# Editing an antibody against a winged helix-turn-helix regulator

The target is a bacterial winged helix-turn-helix transcriptional regulator, with residues written unprefixed: MNEENNALLEAISKRFKLLSDSNRLLVLSYLKNEEMNVTQIIDATGLKQANVSKILNFLAQEKVVGRRKEGNSVYYHIEDESIFELCSIVCENLQKSTANFAKLVSSENPFLNAS

The starting antibody Fv has heavy (H:) and light (L:) chains, each numbered sequentially: VH: QVQLQESGAELVRPGASVKLSCKASGYVSEYTPFNWVKQRPGQGLEWIGNIKQANGYTNYNQKFKDKATLTVDKSSNTAYIQLSSPTSEDSAVYYCTRPQQLLSYWGQGTTLTVSA VL: DIQLTQSPALMSASPGEKVTMTCSASSSVYYFYWYQQKPRSSPKPWIYLHPPLESGVPARFSGSGSGTSYSLTISSMEAEDAATYYCQQSRFFTWTFGGGTKLELK

The predicted pose of the binder on its target:
């Protein structure tokens, strides 16, 4: 593998690692629904200001969210829509796996009485 | 704050393409999506999908992915929904809606009737 | 997708009666609102629970719940409260609505 392929793998890995935090996903879910400033995100998520600021700075550094100034407020919006396609694929597969497991348990559970 | 004005009632024949509109006035963030909701007579509410004005990015309810096409005209703050090959099951009221500062704002709805 | 199950589908109440209806989610939700809809009218946002916001609706209306279980309560039924009530959620970037509870005046 050459250095360019290693750099690409590291970048891909970093993007997936970004998604491995439930507080980041919570913030992203609100921003997908509406452009918001920090105060609105704090109110929506119930997270502490320091946590929200850290998440937003990280997401902006990774170019997942963008900033827009309007008057004295800074609003955040989704910049990289592809993260939601990834989340959608994972969610669909988890639902499928959960349904398959539920079907297996219902039909093959040795502890369920037929009478 | 935001006001959503939807287009007028439509009566169409089966298969005739139809395009409904929703114009936003007042403060409109191009980064907050327009959402579309369907309600058939006597039935509940179904989310169709949304479209972001800034980049045209769409999200669809899988049920409507082959039925509805969402577009937006940035210069007029107008969102559109186009229904392909309408049938009687597409007869419904179509609402546009969007949040602003966490509040939910709704248009008046557009009644579509697909005649047999 | 998260499924929202509203119960009951239909109920009646006399003036002054306490009314409670429920909405159950298949998993935790991030956005949870109640809507009121009267015939030939668009749904009106009624109770904002997640995030919680002032709604401006009559004080006899209240909402409660967290996680997967939510309720809407009318402390004392009035004739104007007869309507269909819908719950709505947003998680994983899609919206779903409950099937509705039709509240009739007895």
């Amino acid at each position: 593998m050459n250095e360019e392929n290693n750099a690409l793998l590291e970048a891909i890995s970093k993007r997936f690692k970004l998604l491995s935090d439930s507080n980041r996903l919570l913030v992203l879910s609100y921003l997908k629904n509406e452009e918001m400033n920090v105060t609105q995100i704090i109110d929506a998520t119930g997270l502490k200001q320091a946590n929200v600021s850290k998440i937003l700075n990280f997401l902006a550094q990774e170019k997942v969210v963008g900033r827009r100034k309007e008057g004295n407020s800074v609003y955040y919006h989704i910049e990289d829509e592809s993260i939601f396609e990834l989340c959608s694929i994972v969610c669909e597969n988890l639902q499928k796996s959960t349904a398959n497991f539920a079907k297996l348990v219902s039909s093959e559970n040795p502890f369920l009485n037929a009478s | 704050q935001v006001q959503l004005q939807e287009s007028g009632a439509e009566l169409v024949r089966p298969g005739a393409s139809v395009k409904l509109s929703c114009k936003a006035s007042g403060y409109v963030s191009e980064y907050t999506p327009f959402n579309w909701v369907k309600q058939r007579p006597g039935q509940g509410l179904e989310w169709i999908g949304n479209i972001k004005q800034a980049n045209g990015y769409t999200n669809y309810n899988q049920k409507f992915k082959d039925k509805a096409t969402l577009t937006v005209d940035k210069s007029s703050n107008t969102a559109y929904i186009q229904l392909s090959s309408p049938t009687s099951e597409d007869s419904a009221v179509y609402y546009c809606t969007r949040p602003q500062q966490l509040l939910s704002y709704w248009g008046q709805g557009t009644t579509l009737t697909v005649s047999a | 997708d998260i499924q929202l199950t509203q119960s009951p589908a239909l109920m009646s109440a006399s003036p002054g009666e306490k009314v409670t209806m429920t909405c159950s989610a298949s998993s935790s939700v991030y956005y949870f609102y109640w809507y009121q809809q009267k015939p030939r009218s668009s749904p009106k946002p009624w109770i904002y629970l997640h995030p919680p916001l002032e709604s401006g609706v009559p004080a006899r209306f209240s909402g409660s719940g967290s996680g997967t279980s939510y309720s809407l309560t009318i402390s004392s039924m009035e004739a104007e409260d007869a309507a269909t009530y819908y719950c709505q959620q947003s998680r994983f970037f899609t919206w779903t609505f409950g099937g509705g509870t039709k509240l009739e005046l007895k």

Every structure and binding outcome here is a computational prediction, and none comes from an assay.

1. How does a mutant with Y to H at position H:57 and F to R at L:92 bind compared with the starting design? H:Y57 lies against E81 and E85, hydrogen-bonding to the latter, and L:F92 touches C91. The mutant is predicted to bind far more weakly, so the start remains the working design. No reliable pose emerges, though a shortened hydrogen-bond donor and a charge beside nonpolar surface are both plausible costs.

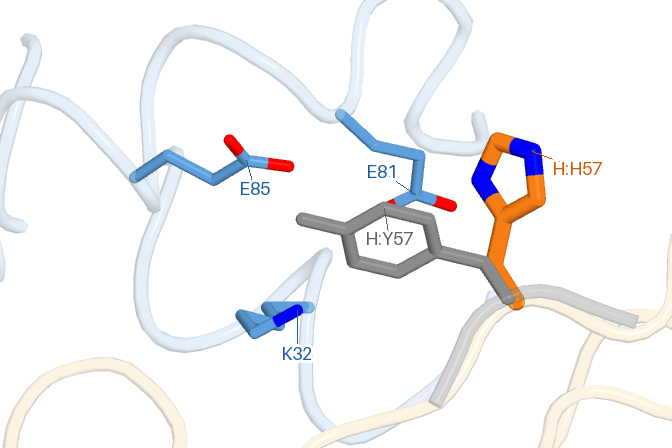
Y to H at H:57 near K32, E81 and E85, overlaid on the earlier pose, with the old side chain gray, the new one orange and target residues blue. Dashes in these pictures mark polar contacts in a single prediction; the text counts only contacts that most of the models share.

2. What happens to binding with Y to Q at position H:57 and F to R at L:93? H:Y57 reaches E81 and E85, while L:F93 sits among S29, K32, F84 and C87. Predicted binding deteriorates sharply, and the edits are dropped. The complex is too uncertain to read, but arginine seems ill-suited to a partly greasy patch bordered by lysine.

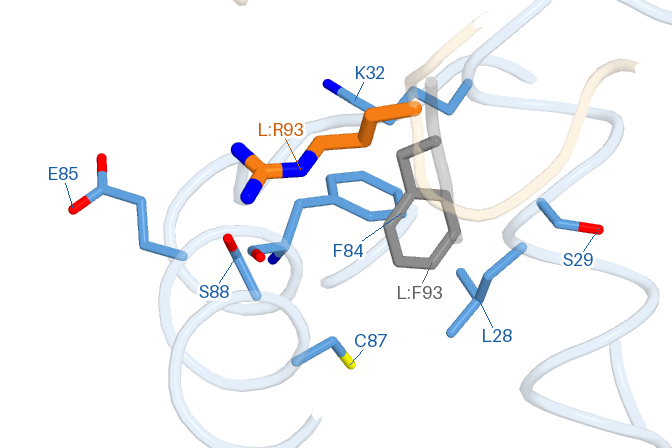
F to R at L:93, overlaid on the earlier pose near S29, K32, F84 and C87.

3. How is recognition altered by Y to L at position H:31, Y to N at H:57 and Y to S at L:31? H:Y31 rests on E35, R68 and H77, H:Y57 meets E81 and E85, and L:Y31 touches Y30 and hydrogen-bonds to N33. Modelled recognition worsens greatly, and nothing is kept. Losing so much ring surface may be responsible, but without a dependable pose no single edit can be blamed.

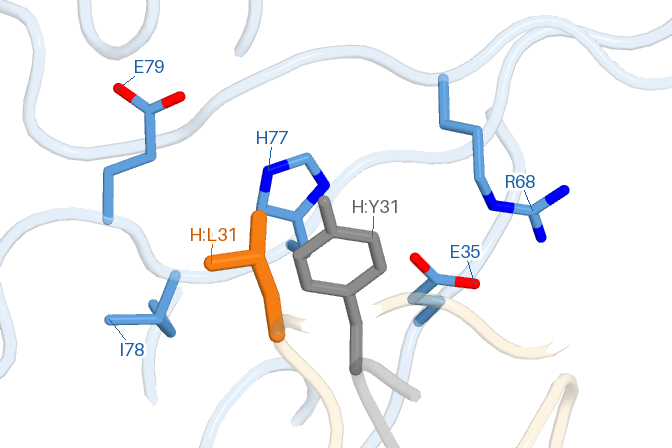
Y to L at H:31, with E35, R68 and H77.

4. Does the antibody gain or lose affinity with S to G at position H:29 and T to A at H:32? H:S29 hydrogen-bonds to E35, and H:T32 touches E34 and bonds to the E35 backbone. It loses a great deal of predicted affinity, so the working design stands. The placement is uncertain, but both edits remove hydroxyls that probably help hold this acidic target loop.

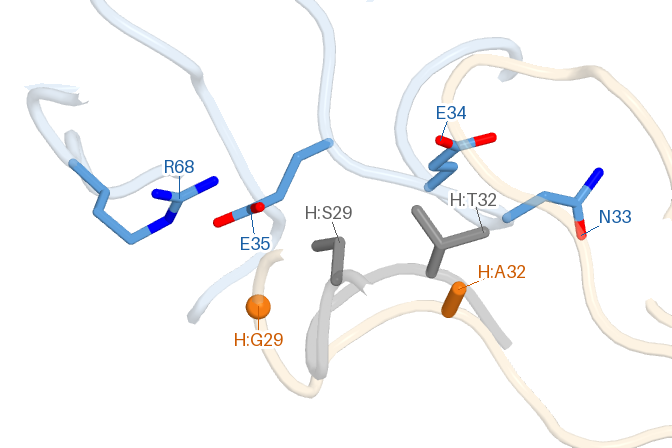
S to G at H:29 and T to A at H:32, with E34, E35 and R68.

5. Should we expect a boost from Y to F at position L:30 and F to N at L:93? L:Y30 contacts L26, S29 and Y30, with a backbone hydrogen bond to Y30, and L:F93 nestles beside F84 and C87. No, expect a steep decline, and both edits are discarded. There is no trustworthy pose, though losing the L:93 ring seems a bigger disruption than losing the L:30 hydroxyl.

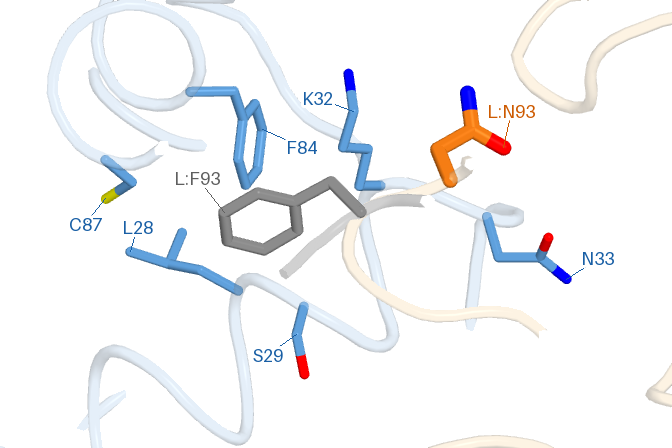
F to N at L:93, with S29, K32, F84 and C87.

6. How does binding compare with Y to N at position L:31 and R to F at L:91? L:Y31 touches Y30 and bonds to N33, while L:R91 has no steady contact. This mutant is predicted to bind far more tightly and becomes the working design. L:N31 retains only the Y30 contact. L:F91 settles against S29, which L:Y30 and L:F93 release, and L:F92 gains L25, F84 and C87. The new ring may help seat its loop on this hydrophobic patch, although the edits are not separated.

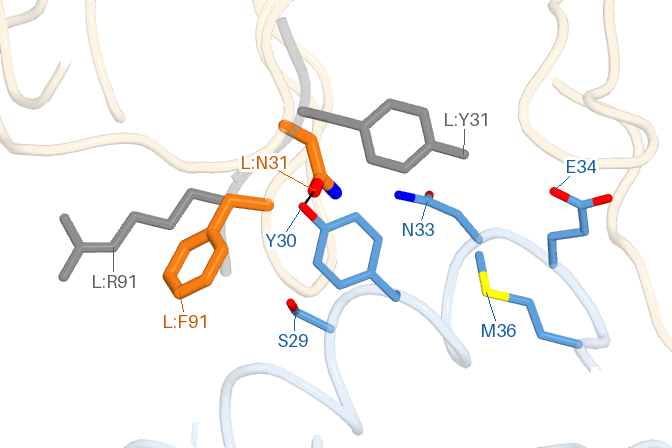
Y to N at L:31 and R to F at L:91, with S29, Y30 and N33.

7. What happens with Y to N at position H:27 and P to R at L:51? H:Y27 hydrogen-bonds to R68 and E70, and L:P51 lies against D43 and A44. Binding probably deteriorates, so neither edit stays. H:N27 keeps the E70 bond but loses R68, and L:R51 trades the proline's packing for a salt bridge with D43. An exposed charge pair may not repay the lost fit.

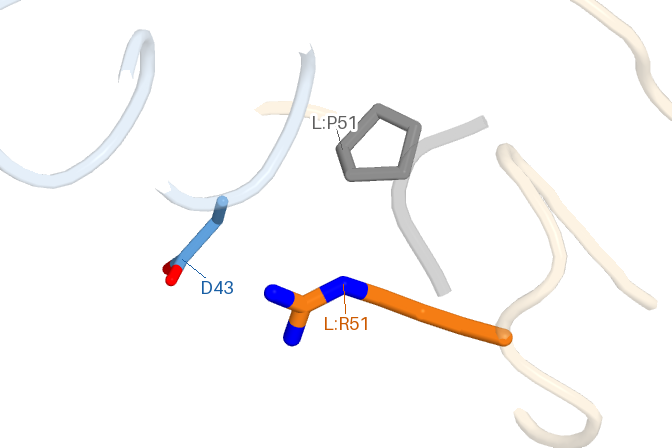
P to R at L:51 beside D43, with the old binder overlaid on the new pose.

8. How do K to R at position H:52 and F to L at L:91 alter recognition? H:K52 bonds to the I78 backbone and forms a salt bridge with E81, while L:F91 covers S29. Predicted recognition worsens, and the mutant is set aside. H:R52 keeps E81 but switches to the K32 backbone, close to that lysine's positive charge. L:L91 only grazes S29, and L:W95 loses its bond to N33. Thinner packing at L:91 is one likely cost.

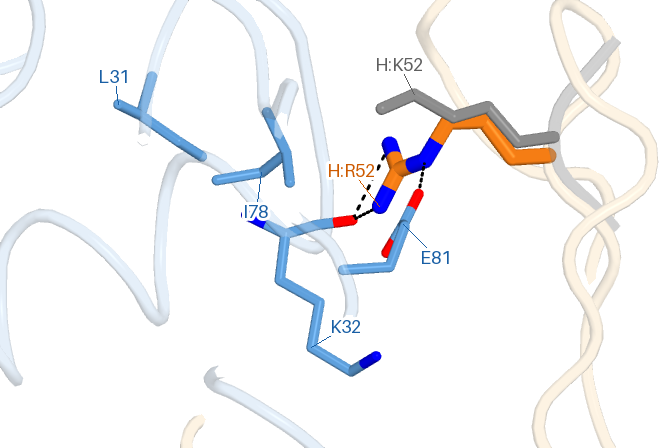
K to R at H:52, with K32, I78 and E81.

9. Is affinity gained or lost with T to N at position H:32 and N to H at L:31? H:T32 touches E34 and bonds to the E35 backbone, and L:N31 touches Y30. The mutant gains predicted affinity and becomes the working design. H:N32 preserves the threonine's contacts, L:H31 adds a hydrogen bond to N33, and H:Q101 picks up bonds to Q40 and Y75. Histidine may suit this spot by offering both a flat ring and polar nitrogens, though either edit could contribute.

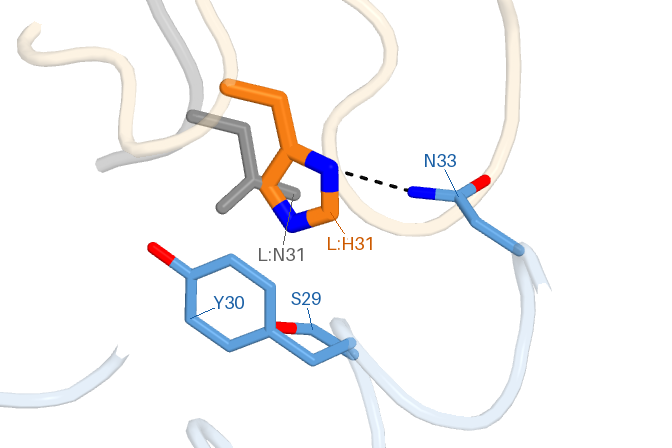
N to H at L:31, with S29, Y30 and N33.

10. Should we expect a boost from K to R at position H:52 and N to S at H:55? H:K52 holds E81 and the I78 backbone, while H:N55 now only brushes E81. No, expect about the same binding, so the working design is retained. H:R52 keeps the salt bridge and bonds to the K32 backbone, and H:S55 hydrogen-bonds to E81. H:Y27 loses its E70 bond, so gains and losses may cancel.

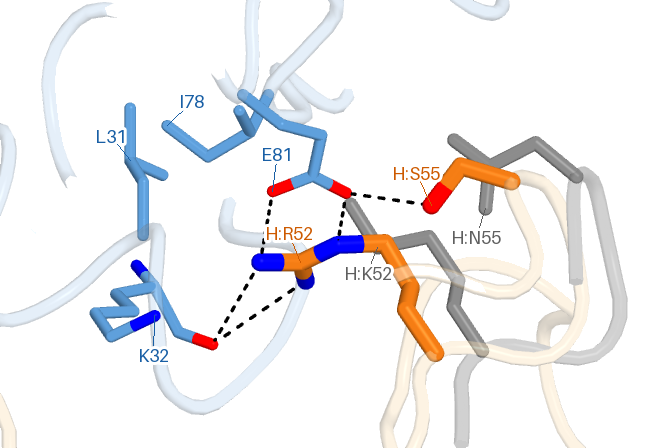
K to R at H:52 and N to S at H:55, with K32, I78 and E81.

11. How does a mutant with S to N at position H:29 and Y to H at H:57 compare? H:S29 fits against E35 and bonds to it, while H:Y57 touches E81 and bonds to E85. It is predicted to bind more weakly and is not kept. H:N29 retains its bond without the close packing, H:H57 loses E85, and H:Y27 releases R68. Histidine, like the glutamine and asparagine tried at H:57, probably lacks tyrosine's reach.

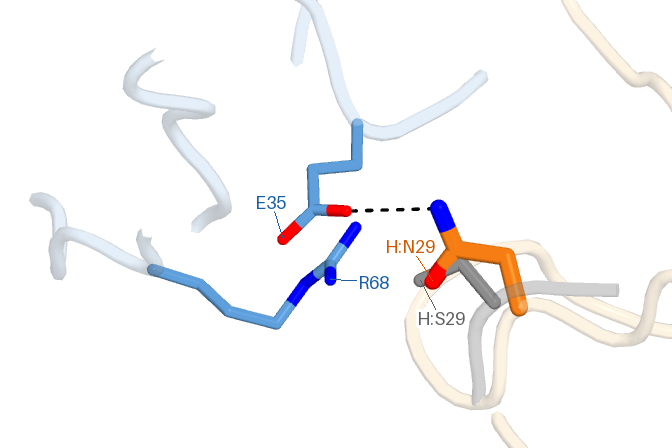
S to N at H:29, with E35 and R68.

12. What happens with K to N at position H:52 and L to Y at H:102? H:K52 pairs with E81 and bonds to I78, while H:L102 lies against E34, M36 and Q40. Binding probably deteriorates, leaving the working design unchanged. H:N52 offers E81 only a neutral hydrogen bond. H:Y102 bonds to the Q40 backbone, but H:Q101 loses Q40 and Y75. The missing charge and a bulkier neighbour for H:Q101 could both matter.

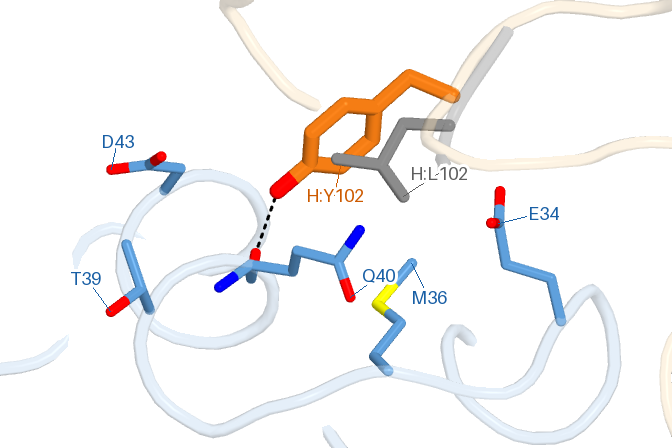
L to Y at H:102, with E34, M36 and Q40.

13. How is recognition altered by P to N at position H:33, K to R at H:52 and P to K at L:52? H:P33 skims K32 and N33, H:K52 holds I78 and E81, and L:P52 has no steady contact. Modelled recognition improves, and all three edits enter the working design. The pose shifts, with H:N33 bonding to N33 and to the backbone at K32 and N33. H:N35 also gains N33, while L:H31 lets it go. H:R52 keeps E81, and L:K52 forms a salt bridge with D43. Since arginine at H:52 accompanied no gain earlier, the other edits are likelier contributors. Replacing proline frees a backbone NH, which may help at H:33.

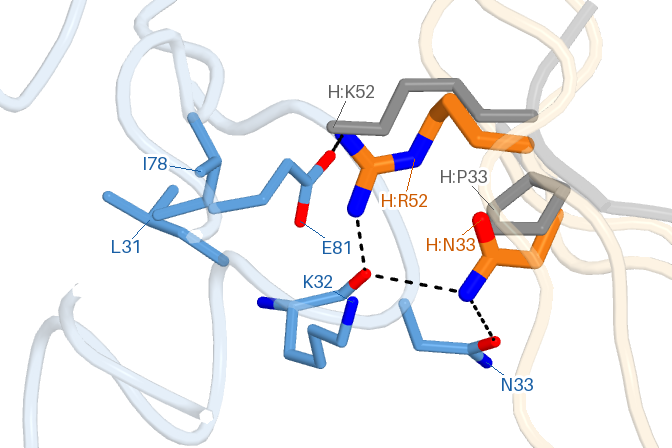
P to N at H:33 and K to R at H:52, with K32, N33 and E81.

14. Is affinity gained or lost with N to D at position H:55, S to R at L:27 and F to L at L:92? H:N55 bonds to E81, L:S27 has no steady partner, and L:F92 fits among L25, S29, F84 and C87. Predicted affinity falls, and the edits are dropped. In a shifted pose, H:D55 puts negative charge beside E81, L:R27 merely brushes Q95, and L:L92 loses steady contact. Repulsion and a vacated hydrophobic patch are both plausible causes.

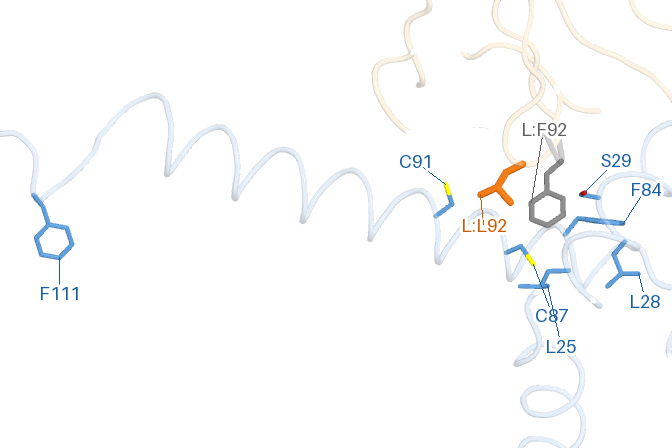
F to L at L:92, with L25, S29, F84 and C87.

15. Should we expect a boost from S to T at position H:104 and F to Y at L:93? H:S104 makes no lasting contact, and L:F93 leans on F84 and S88. No, expect little change, and the working design stays. H:T104 also remains clear of the target. L:Y93 keeps S88 and swaps F84 packing for a hydrogen bond to E92, apparently an even trade.

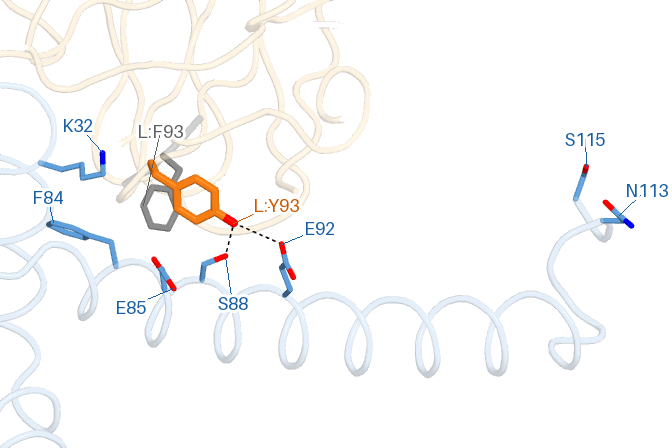
F to Y at L:93, with F84, S88 and E92.

16. How does binding compare with Y to R at position H:31, R to H at H:52 and L to K at H:102? H:Y31 covers E35, R68 and H77, H:R52 holds E81 and the K32 backbone, and H:L102 rests on M36 and Q40. The mutant is predicted to bind far more weakly and is discarded. No pose is convincing, but the edits could put positive charge near R68, weaken the E81 pairing and spoil the packing against M36.

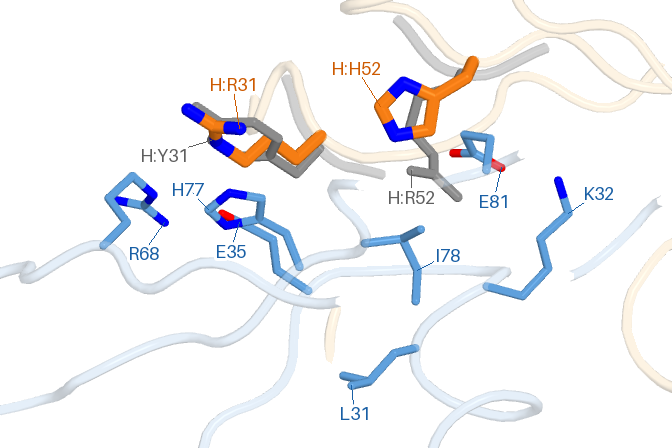
Y to R at H:31 and R to H at H:52, with E35, R68, H77 and E81.

17. What happens with Y to E at position L:30 and F to Y at L:93? L:Y30 touches L26 and makes a backbone bond to Y30, while L:F93 meets F84 and S88. Binding probably stays level, so the edits are not adopted. L:E30 makes only glancing contact with L26 and Y30, and L:Y93 touches K32 and bonds to S88. As tyrosine at L:93 also accompanied a level result before, the L:30 ring seems dispensable here.

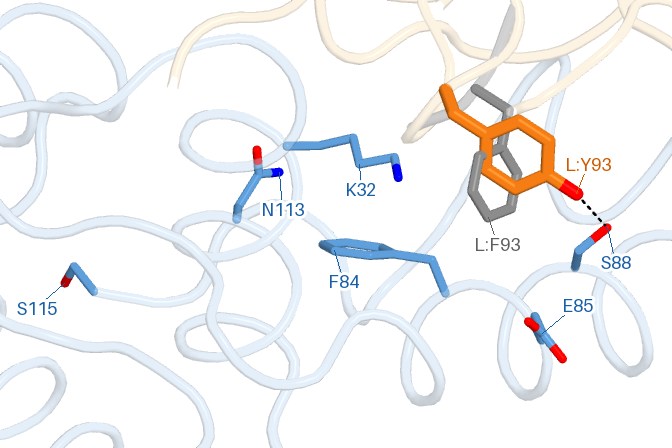
F to Y at L:93, with K32, F84 and S88.

The best design overall is mutant 13, predicted to bind far more tightly than the start: VH: QVQLQESGAELVRPGASVKLSCKASGYVSEYNNFNWVKQRPGQGLEWIGNIRQANGYTNYNQKFKDKATLTVDKSSNTAYIQLSSPTSEDSAVYYCTRPQQLLSYWGQGTTLTVSA VL: DIQLTQSPALMSASPGEKVTMTCSASSSVYHFYWYQQKPRSSPKPWIYLHPKLESGVPARFSGSGSGTSYSLTISSMEAEDAATYYCQQSFFFTWTFGGGTKLELK

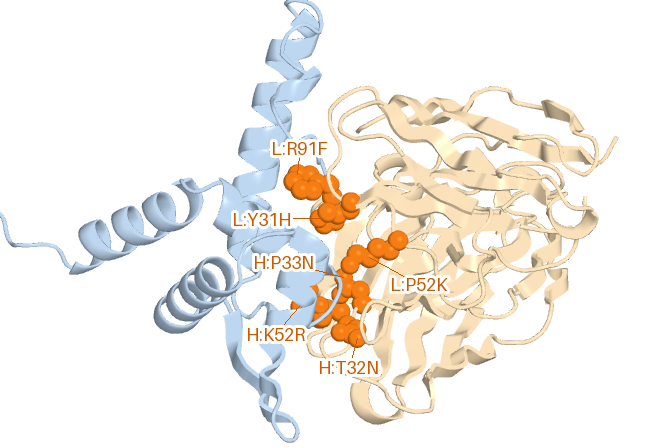
The final complex, with the target pale blue, the binder pale orange and side chains that differ from the start as orange spheres.

Because the edits came in groups, what this target wants is inferred. The predictions favor aromatic rings on the light chain's third loop: phenylalanine at L:91 against S29, phenylalanine at L:92 against L25, F84 and C87, and phenylalanine or tyrosine at L:93. Nearby, they favor histidine at L:31 beside Y30 and lysine at L:52 facing D43.

Along K32 to E35, they favor compact hydrogen-bonding residues: H:S29, H:N32, H:N33 and H:N35. The acidic E81 and E85 suit lysine or arginine at H:52, a neutral donor at H:55 and tyrosine at H:57. H:Y27 and H:Y31 cover the strands bearing R68, E70 and H77, while H:Q101 and H:L102 hold the surface around E34, M36 and Q40.

The predictions argue against replacing the third-loop rings or those heavy-chain tyrosines with smaller or charged residues. They also disfavor stripping polar groups from H:29 and H:32, placing an acid beside E81, and exchanging H:L102 for something bulkier or charged.